User: The target is the phage gp6-like head-tail connector protein from Paracoccus: MIISLGEMRDDLRVTSDAEDAQILSYMQAAQSMIEGWIGRPVYRSIEDLPLVGAPDYDPYQIVADGAIVVALKKLVNSMYDEERGASGSTSEDAVPPASVRALLARYRVFYRLPVVPISGVL
The starting nanobody is: QVQLVESGGGLVQAGGSLRLSCAASGFTVSKYLMAWFRRAPGKEREFVAYIASYSSLTEYTDSVKGRFTISRDHAKNTVSLQMNSLRPEDTAVYYCAKFSPYPSSGSVYWGQGTRVTVSA

Computed backbone of the complex, before any changes:
Amino acid sequence: MIISLGEMRDDLRVTSDAEDAQILSYMQAAQSMIEGWIGRPVYRSIEDLPLVGAPDYDPYQIVADGAIVVALKKLVNSMYDEERGASGSTSEDAVPPASVRALLARYRVFYRLPVVPISGVL
Amino acid sequence: QVQLVESGGGLVQAGGSLRLSCAASGFTVSKYLMAWFRRAPGKEREFVAYIASYSSLTEYTDSVKGRFTISRDHAKNTVSLQMNSLRPEDTAVYYCAKFSPYPSSGSVYWGQGTRVTVSA
Repeated sequence: MIISLGEMRDDLRVTSDAEDAQILSYMQAAQSMIEGWIGRPVYRSIEDLPLVGAPDYDPYQIVADGAIVVALKKLVNSMYDEERGASGSTSEDAVPPASVRALLARYRVFYRLPVVPISGVL
Repeated sequence: QVQLVESGGGLVQAGGSLRLSCAASGFTVSKYLMAWFRRAPGKEREFVAYIASYSSLTEYTDSVKGRFTISRDHAKNTVSLQMNSLRPEDTAVYYCAKFSPYPSSGSVYWGQGTRVTVSA
């Protein structure tokens, strides 16, 4: 997770922990959607990045910056609000909203090189 | 079939330690966010700790920070909660939980729980 549950509660303006399991579910789904859209796994900090040779290493792995954090918060807010009165279900392969896509545009990977670690990426 | 089996609960004096274990079957624990929640007598289930999928990222509720440690063991397919410096207010049934990353399911799978009692 690229932000804490406490940070997400603060952003939602939720003051109790009664909905923590549901909020954790939304955070997990939002991160999965971001990673699927940009084609890269995203980590909170450099210390969390898998080392070269680890089973989960990806040469396109990145550390989240402010734009990715805002994108996650927007997605979670949308899921949180949608449950309270939003219409209709969305497809599992739904495209992120336009405002989220704008935040993520520069991170998208459309073509992957052969498996060779990028020099200078931890 | 997904199964979560908690163990390691019991009676302990204040200041003591316990280690809870959650044995998982039907899925690989490292692929999912795994959490511990607890329910004290007369209260709602509350968050204790989680460990994120594919990372060592953890978070704790404020009242347990510095005393509790969540970890997982990929080889044993288990999640553990090391509980140190236990207090009477830690008395609860502790539940292991698996979180789905897919919004259409939105489901949390709960174990049956293990009872922890901390006496003064």
Where do they meet?

Expert: Mainly along a target helix bearing Ala21, Leu24, Ser25 and Ala29, and at the target's N-terminus. Numbering is sequential along each chain, with no antibody scheme. Every structure here, like every gain, loss or neutral effect, is a computational estimate rather than a measurement.

User: What does L33G/L57N do to the nanobody?

Expert: Leu33 in CDR1 rests against target Leu24, and Leu57 in CDR2 against target Met1 and Arg44. Predicted affinity falls sharply. The mutant has no reliable placement, plausibly because glycine strips hydrophobic cover from target Leu24, though either substitution could contribute.

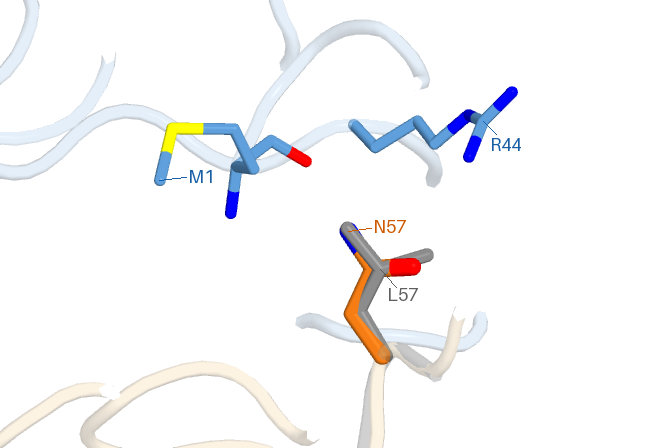
L57N overlaid on the baseline pose near target Met1 and Arg44, with the old side chain gray, the new one orange and target residues blue. Only one of the repeated predictions is pictured each time, with dashes for its possible hydrogen bonds; only those that persist from model to model count as bonds in the text.

User: And Y32R/Y50A/P103E?

Expert: Binder Tyr32 has no steady partner, Tyr50 in CDR2 meets target Leu24, and Pro103 in CDR3 meets target Ala29. This is predicted to be very damaging. No dependable pose emerges, and losing the ring beside target Leu24 is one possible cause.

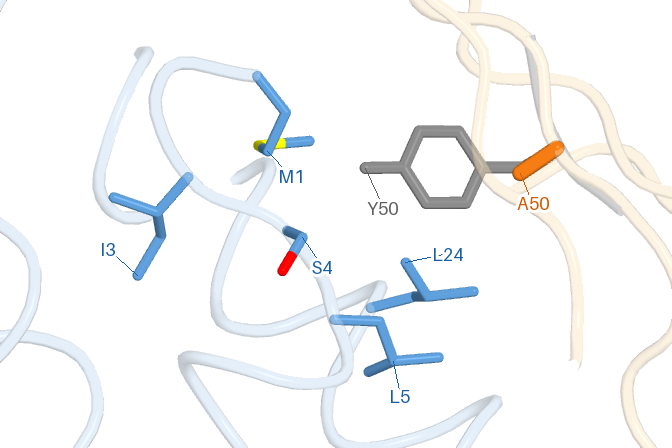
Y50A overlaid on the baseline pose near target Met1, Leu5 and Leu24.

User: What about Y50N/F99Y/S100Q?

Expert: Binder Tyr50 contacts target Leu24. In CDR3, Phe99 covers target Ala21, Leu24 and Ser25, while Ser100 grazes target Ser25 and Gln28. By the model, the mutant is far less likely to bind. Its contacts are uncertain, but added polarity probably suits this largely nonpolar patch poorly.

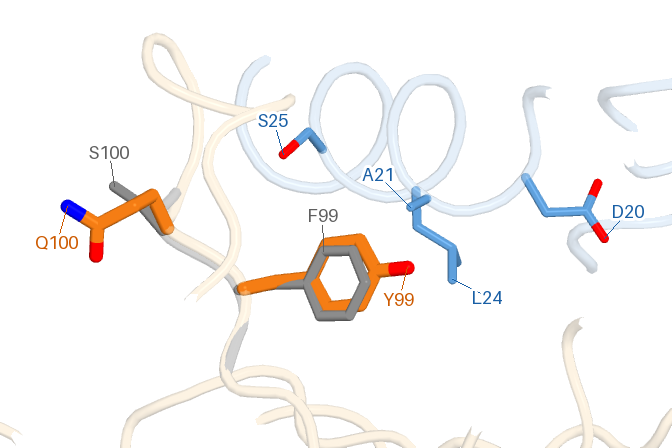
F99Y/S100Q overlaid on the baseline pose near target Ala21, Leu24 and Ser25.

User: How does L57D/S104R/V108Y fare?

Expert: Binder Leu57 lies against target Met1 and Arg44. In CDR3, Ser104 meets target Glu92, and Val108 brushes target Ala21 and Ser25. The set is predicted to be strongly deleterious. No clear pose remains; tyrosine may be too bulky so near the helix.

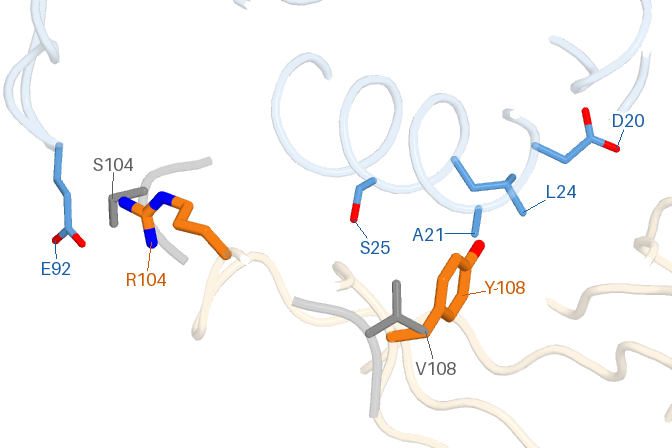
S104R/V108Y overlaid on the baseline pose near target Ala21, Ser25 and Glu92.

User: What happens with Y32S/L57S/P103A?

Expert: Binder Tyr32 lacks a steady contact, Leu57 meets target Met1 and Arg44, and Pro103 meets target Ala29. The substitutions are predicted to be tolerated, with no real gain, so the start remains the baseline. Binder Ser57 grazes target Asp48, Ala103 grazes target Ala29, and Leu33 picks up target Met1. These three original side chains seem dispensable, which shifts suspicion to the other substitutions in the earlier mutants.

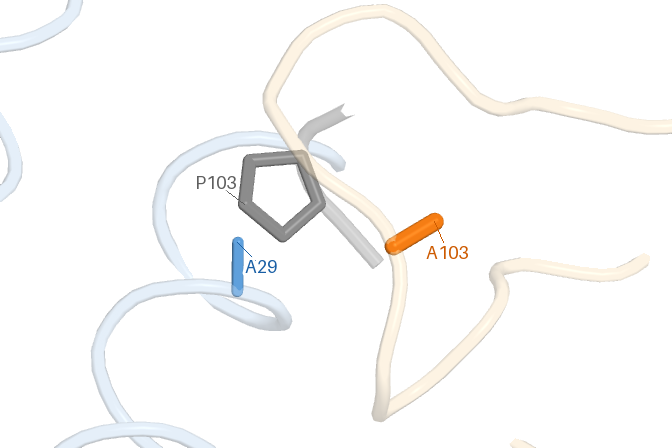
P103A beside target Ala29.

User: And A52G/F99L/S105I?

Expert: Ala52 in CDR2 skims target Met1, Phe99 covers target Ala21, Leu24 and Ser25, and Ser105 in CDR3 has no steady partner. Predicted affinity falls. The placement is unreliable, but leucine may fail to replace the ring's broad surface.

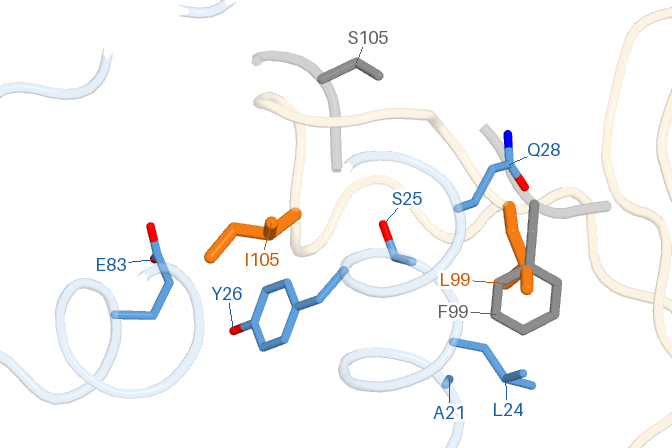
F99L/S105I with target Ala21, Leu24, Ser25 and Tyr26.

User: What does E59F/F99Y give?

Expert: Glu59 in CDR2 sits against target Ser4 and Leu5 and hydrogen-bonds to the backbone of target Leu5 and Gly6. Binder Phe99 lies on the helix around target Leu24. The pair is predicted to be highly damaging, leaving no trustworthy pose. Phenylalanine cannot make glutamate's hydrogen bonds, and tyrosine's hydroxyl may be costly to bury.

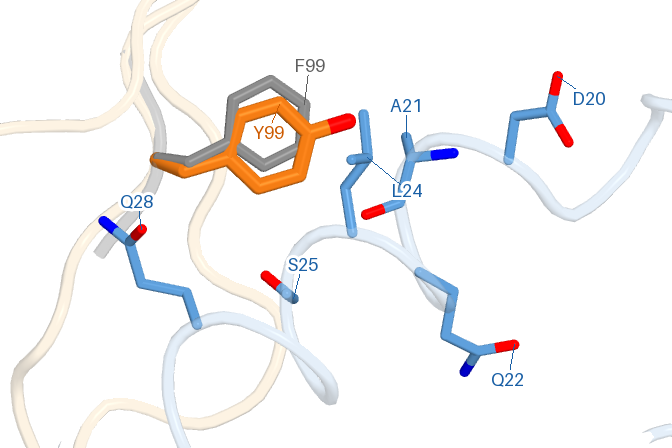
F99Y overlaid on the baseline pose near target Ala21, Leu24 and Ser25.

User: How about S53T/V108Y?

Expert: Ser53 in CDR2 lightly touches target Gln28, as binder Val108 does target Ala21 and Ser25. Predicted affinity falls steeply, and the pose is unresolved. Both mutants with V108Y fare badly, suggesting crowding, although neither isolates it.

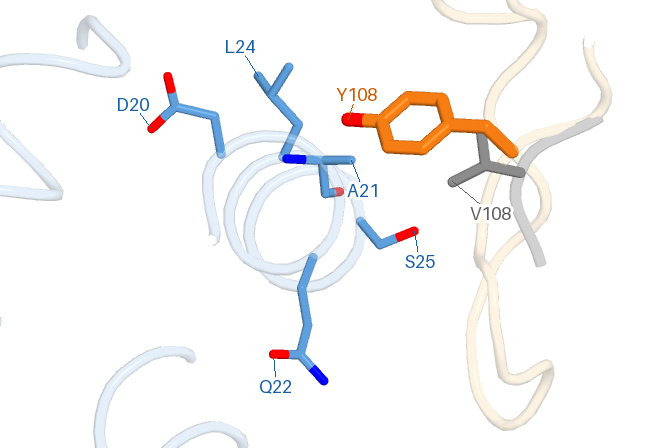
V108Y overlaid on the baseline pose near target Ala21 and Ser25.

User: And Y54G/S104G?

Expert: Tyr54 in CDR2 leans on target Asp56, and binder Ser104 on target Glu92. This is predicted to be advantageous, and the mutant becomes the baseline. Binder Gly54 only grazes target Asp56, and Gly104 has no steady partner, so contacts do not explain the gain. Glycine may let the loops settle more comfortably.

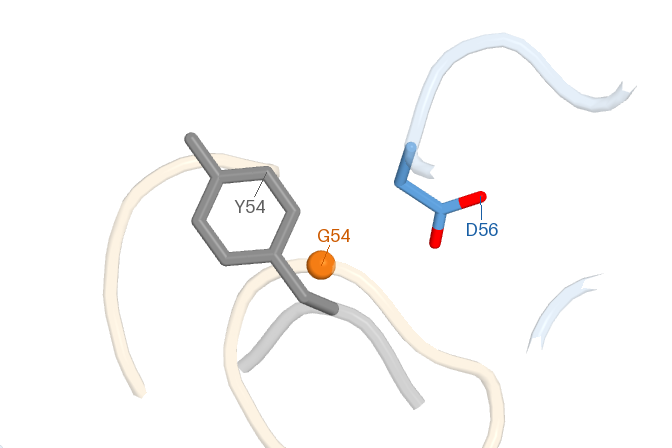
Y54G beside target Asp56.

User: What does F99Y/S100P/G104S do?

Expert: Binder Phe99 covers target Ala21, Leu24 and Ser25, Ser100 skims target Ser25 and Gln28, and Gly104 has no steady contact. The model makes this mutant much less likely to bind, with no settled pose. F99Y is again a suspect, though proline could distort CDR3 and restoring serine could undo the previous gain.

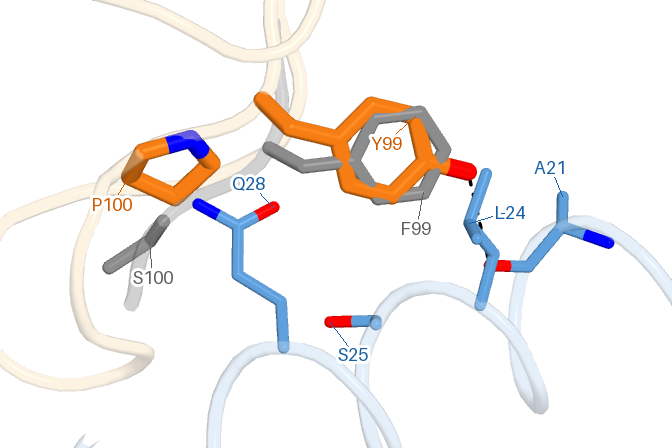
F99Y/S100P with target Ala21, Leu24, Ser25 and Gln28.

User: What about Y102N/G106V?

Expert: Both lie in CDR3, where Tyr102 brushes target Ala29 and Gly106 has no steady partner. The pair is predicted to be deleterious. The mutant cannot be placed reliably, and such sparse original contacts do not explain the loss.

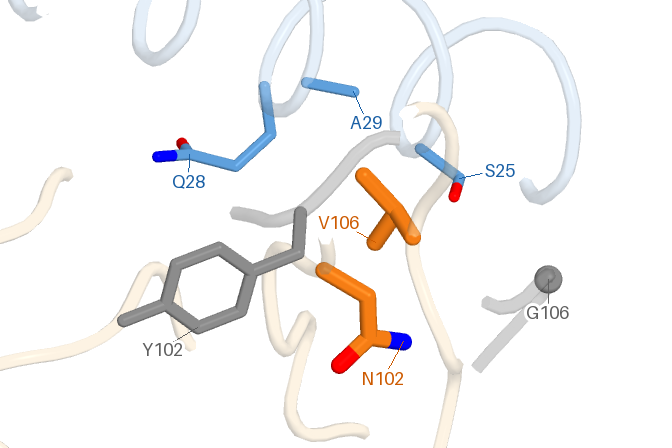
Y102N/G106V overlaid on the baseline pose near target Ser25, Gln28 and Ala29.

User: And L33N/S55K/P101Y?

Expert: Binder Leu33 now contacts target Leu24 and Gln28. Ser55 in CDR2 grazes target Asp56, and Pro101 in CDR3 grazes target Gln28, Ala29 and Ser32. Predicted affinity falls a long way. No convincing pose appears; asparagine may be too polar for target Leu24, and losing proline may loosen CDR3.

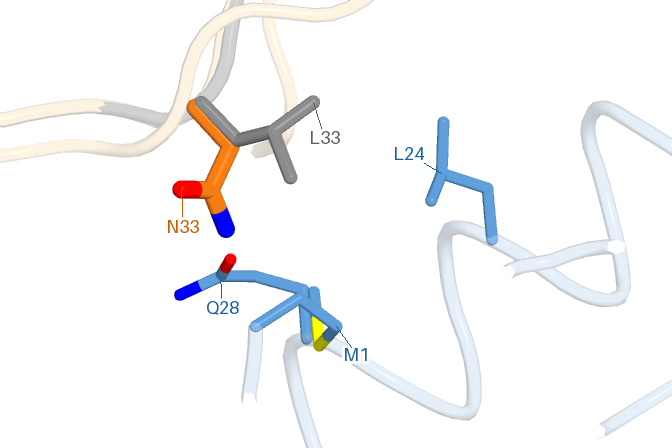
L33N overlaid on the baseline pose near target Met1, Leu24 and Gln28.

User: How does S55I/L57F/E59N fare?

Expert: Binder Ser55 skims target Asp56, and Leu57 meets target Met1 and Arg44. Binder Glu59 contacts target Ser4 and Leu5, hydrogen-bonding to the latter's backbone. The combination is predicted to be severely damaging. Its geometry is uncertain, but the shorter, uncharged asparagine may not reach that backbone.

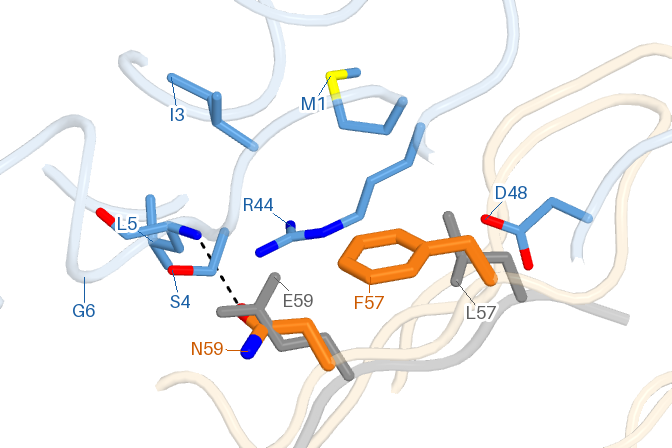
L57F/E59N with target Met1, Ser4, Leu5 and Arg44.

User: What happens with S105D/G106V/V108I?

Expert: Binder Ser105 and Gly106 have no steady partners, and Val108 brushes target Ala21 and Ser25. Predicted affinity rises, making this the baseline.

Binder Asp105 grazes target Ser25, Ala29 and Ser91. Val106 rests on target Tyr26 and makes a backbone hydrogen bond to target Ser25, while Ile108 sits firmly against target Ala21 and Ser25. Nearby, binder Gly104 gains a backbone-to-backbone hydrogen bond with target Ala29, Pro103 moves from that residue to target Ser32 and Ala94, and Phe99 loses target Ala21.

CDR3 seems to reseat along the helix, with branched side chains filling shallow spaces. G106V also appears in a losing mutant, so the benefit may depend on the combination.

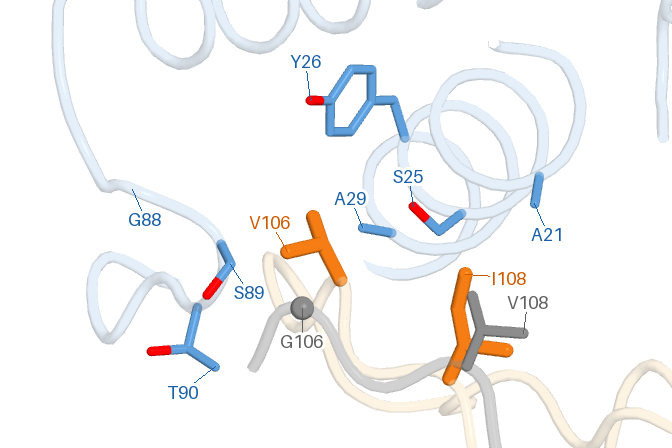
G106V/V108I with target Ala21, Ser25, Tyr26 and Ala29.

User: And L33F/F99M/G104E?

Expert: In this baseline, binder Leu33 meets target Gln28, Phe99 covers target Leu24 and Ser25, and Gly104 bonds to the backbone of target Ala29. Binding becomes far less likely, by the model, and no firm pose results. Positions 33 and 99 stay hydrophobic, so shape may matter there, or glutamate may disturb the loop's backbone.

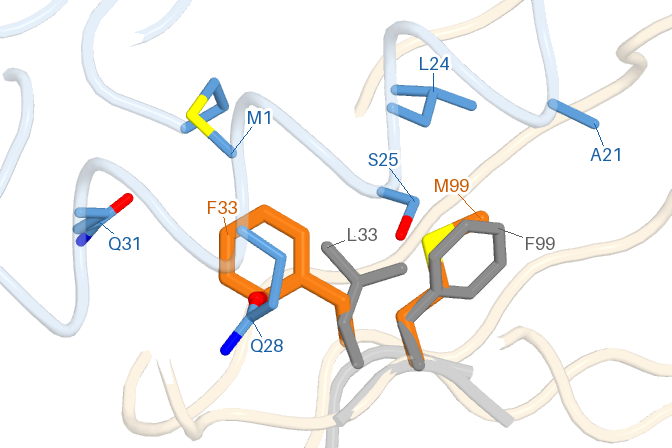
L33F/F99M with target Leu24, Ser25 and Gln28.

User: What does Y32H/S53A/Y102N give?

Expert: Binder Tyr32 and Ser53 have no steady contacts here, and Tyr102 lightly touches target Ala29 and Ser32. The mutant is predicted to be beneficial and becomes the baseline. Binder His32 and Ala53 still lack partners, and Asn102 keeps the same light contacts, so the interface offers no clear explanation. Like G106V, Y102N features in both a loss and a gain.

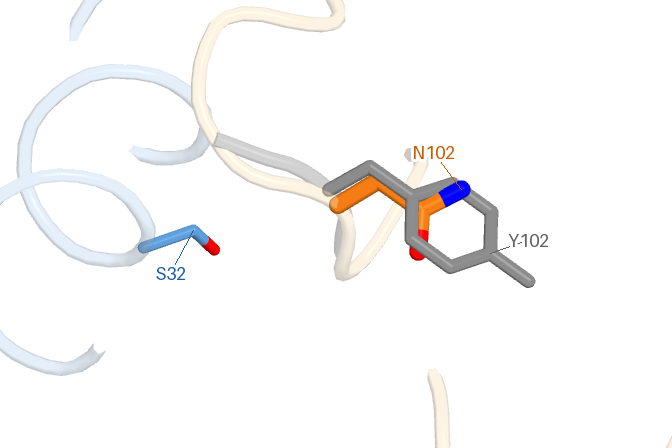
Y102N beside target Ser32.

User: How about L33D/N102T/G104D?

Expert: Binder Leu33 contacts target Leu24 and Gln28, Asn102 skims target Ala29 and Ser32, and Gly104 bonds to the backbone of target Ala29. Predicted affinity falls heavily. The pose is undetermined, but a charge against target Leu24 is probably costly, and replacing glycine may strain the loop.

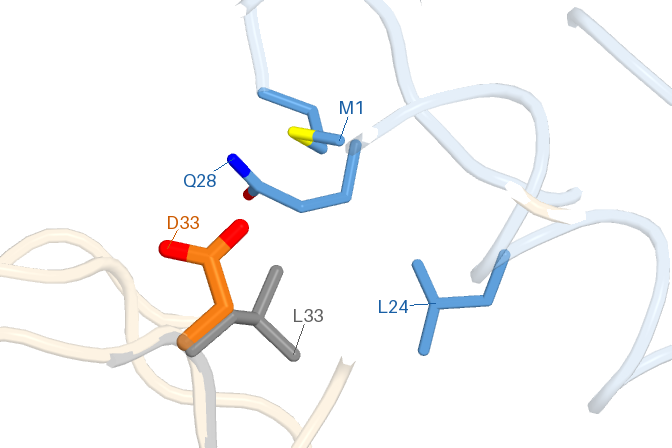
L33D overlaid on the baseline pose near target Met1, Leu24 and Gln28.

User: Which design is best overall?

Expert: The one carrying Y32H/S53A/Y54G/Y102N/S104G/S105D/G106V/V108I: QVQLVESGGGLVQAGGSLRLSCAASGFTVSKHLMAWFRRAPGKEREFVAYIAAGSSLTEYTDSVKGRFTISRDHAKNTVSLQMNSLRPEDTAVYYCAKFSPNPGDVSIYWGQGTRVTVSA

By the model, it is far more likely to bind than the start, although its predicted interface is only moderately confident.

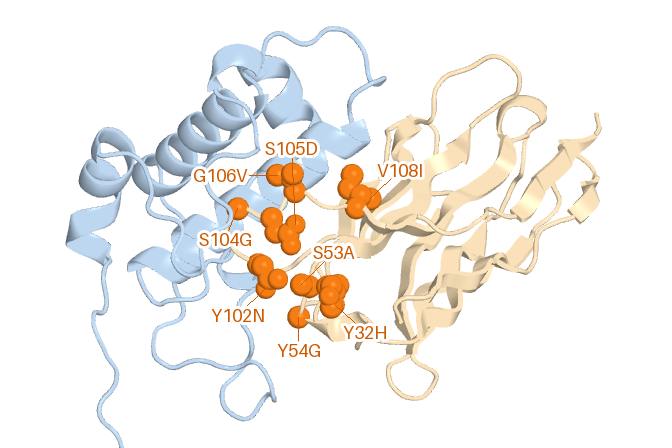
The final complex, with the target pale blue, the binder pale orange and side chains differing from the start as orange spheres.

User: What does this target want from a binder?

Expert: The predictions favor hydrophobic cover for target Leu24 from binder Leu33, Tyr50 and Phe99. Framework Phe37, Phe47 and Trp110, never varied, extend the interface over target Leu5, Asp20 and Ala21. Glutamate is favored at binder position 59, where in the final model it hydrogen-bonds to the backbone of target Leu5 and forms a salt bridge with target Arg44. Along the helix, the preferred CDR3 has glycine at 104 and medium-sized branched side chains at 106 and 108, while binder positions 32, 57 and 103 appear more forgiving.

The predictions argue against tyrosine at binder position 108, against losing Tyr50, Glu59 or Gly104, and against replacing Leu33 or Phe99, even with the other hydrophobic residues tried. Every mutant combines substitutions, so each of these preferences remains an inference.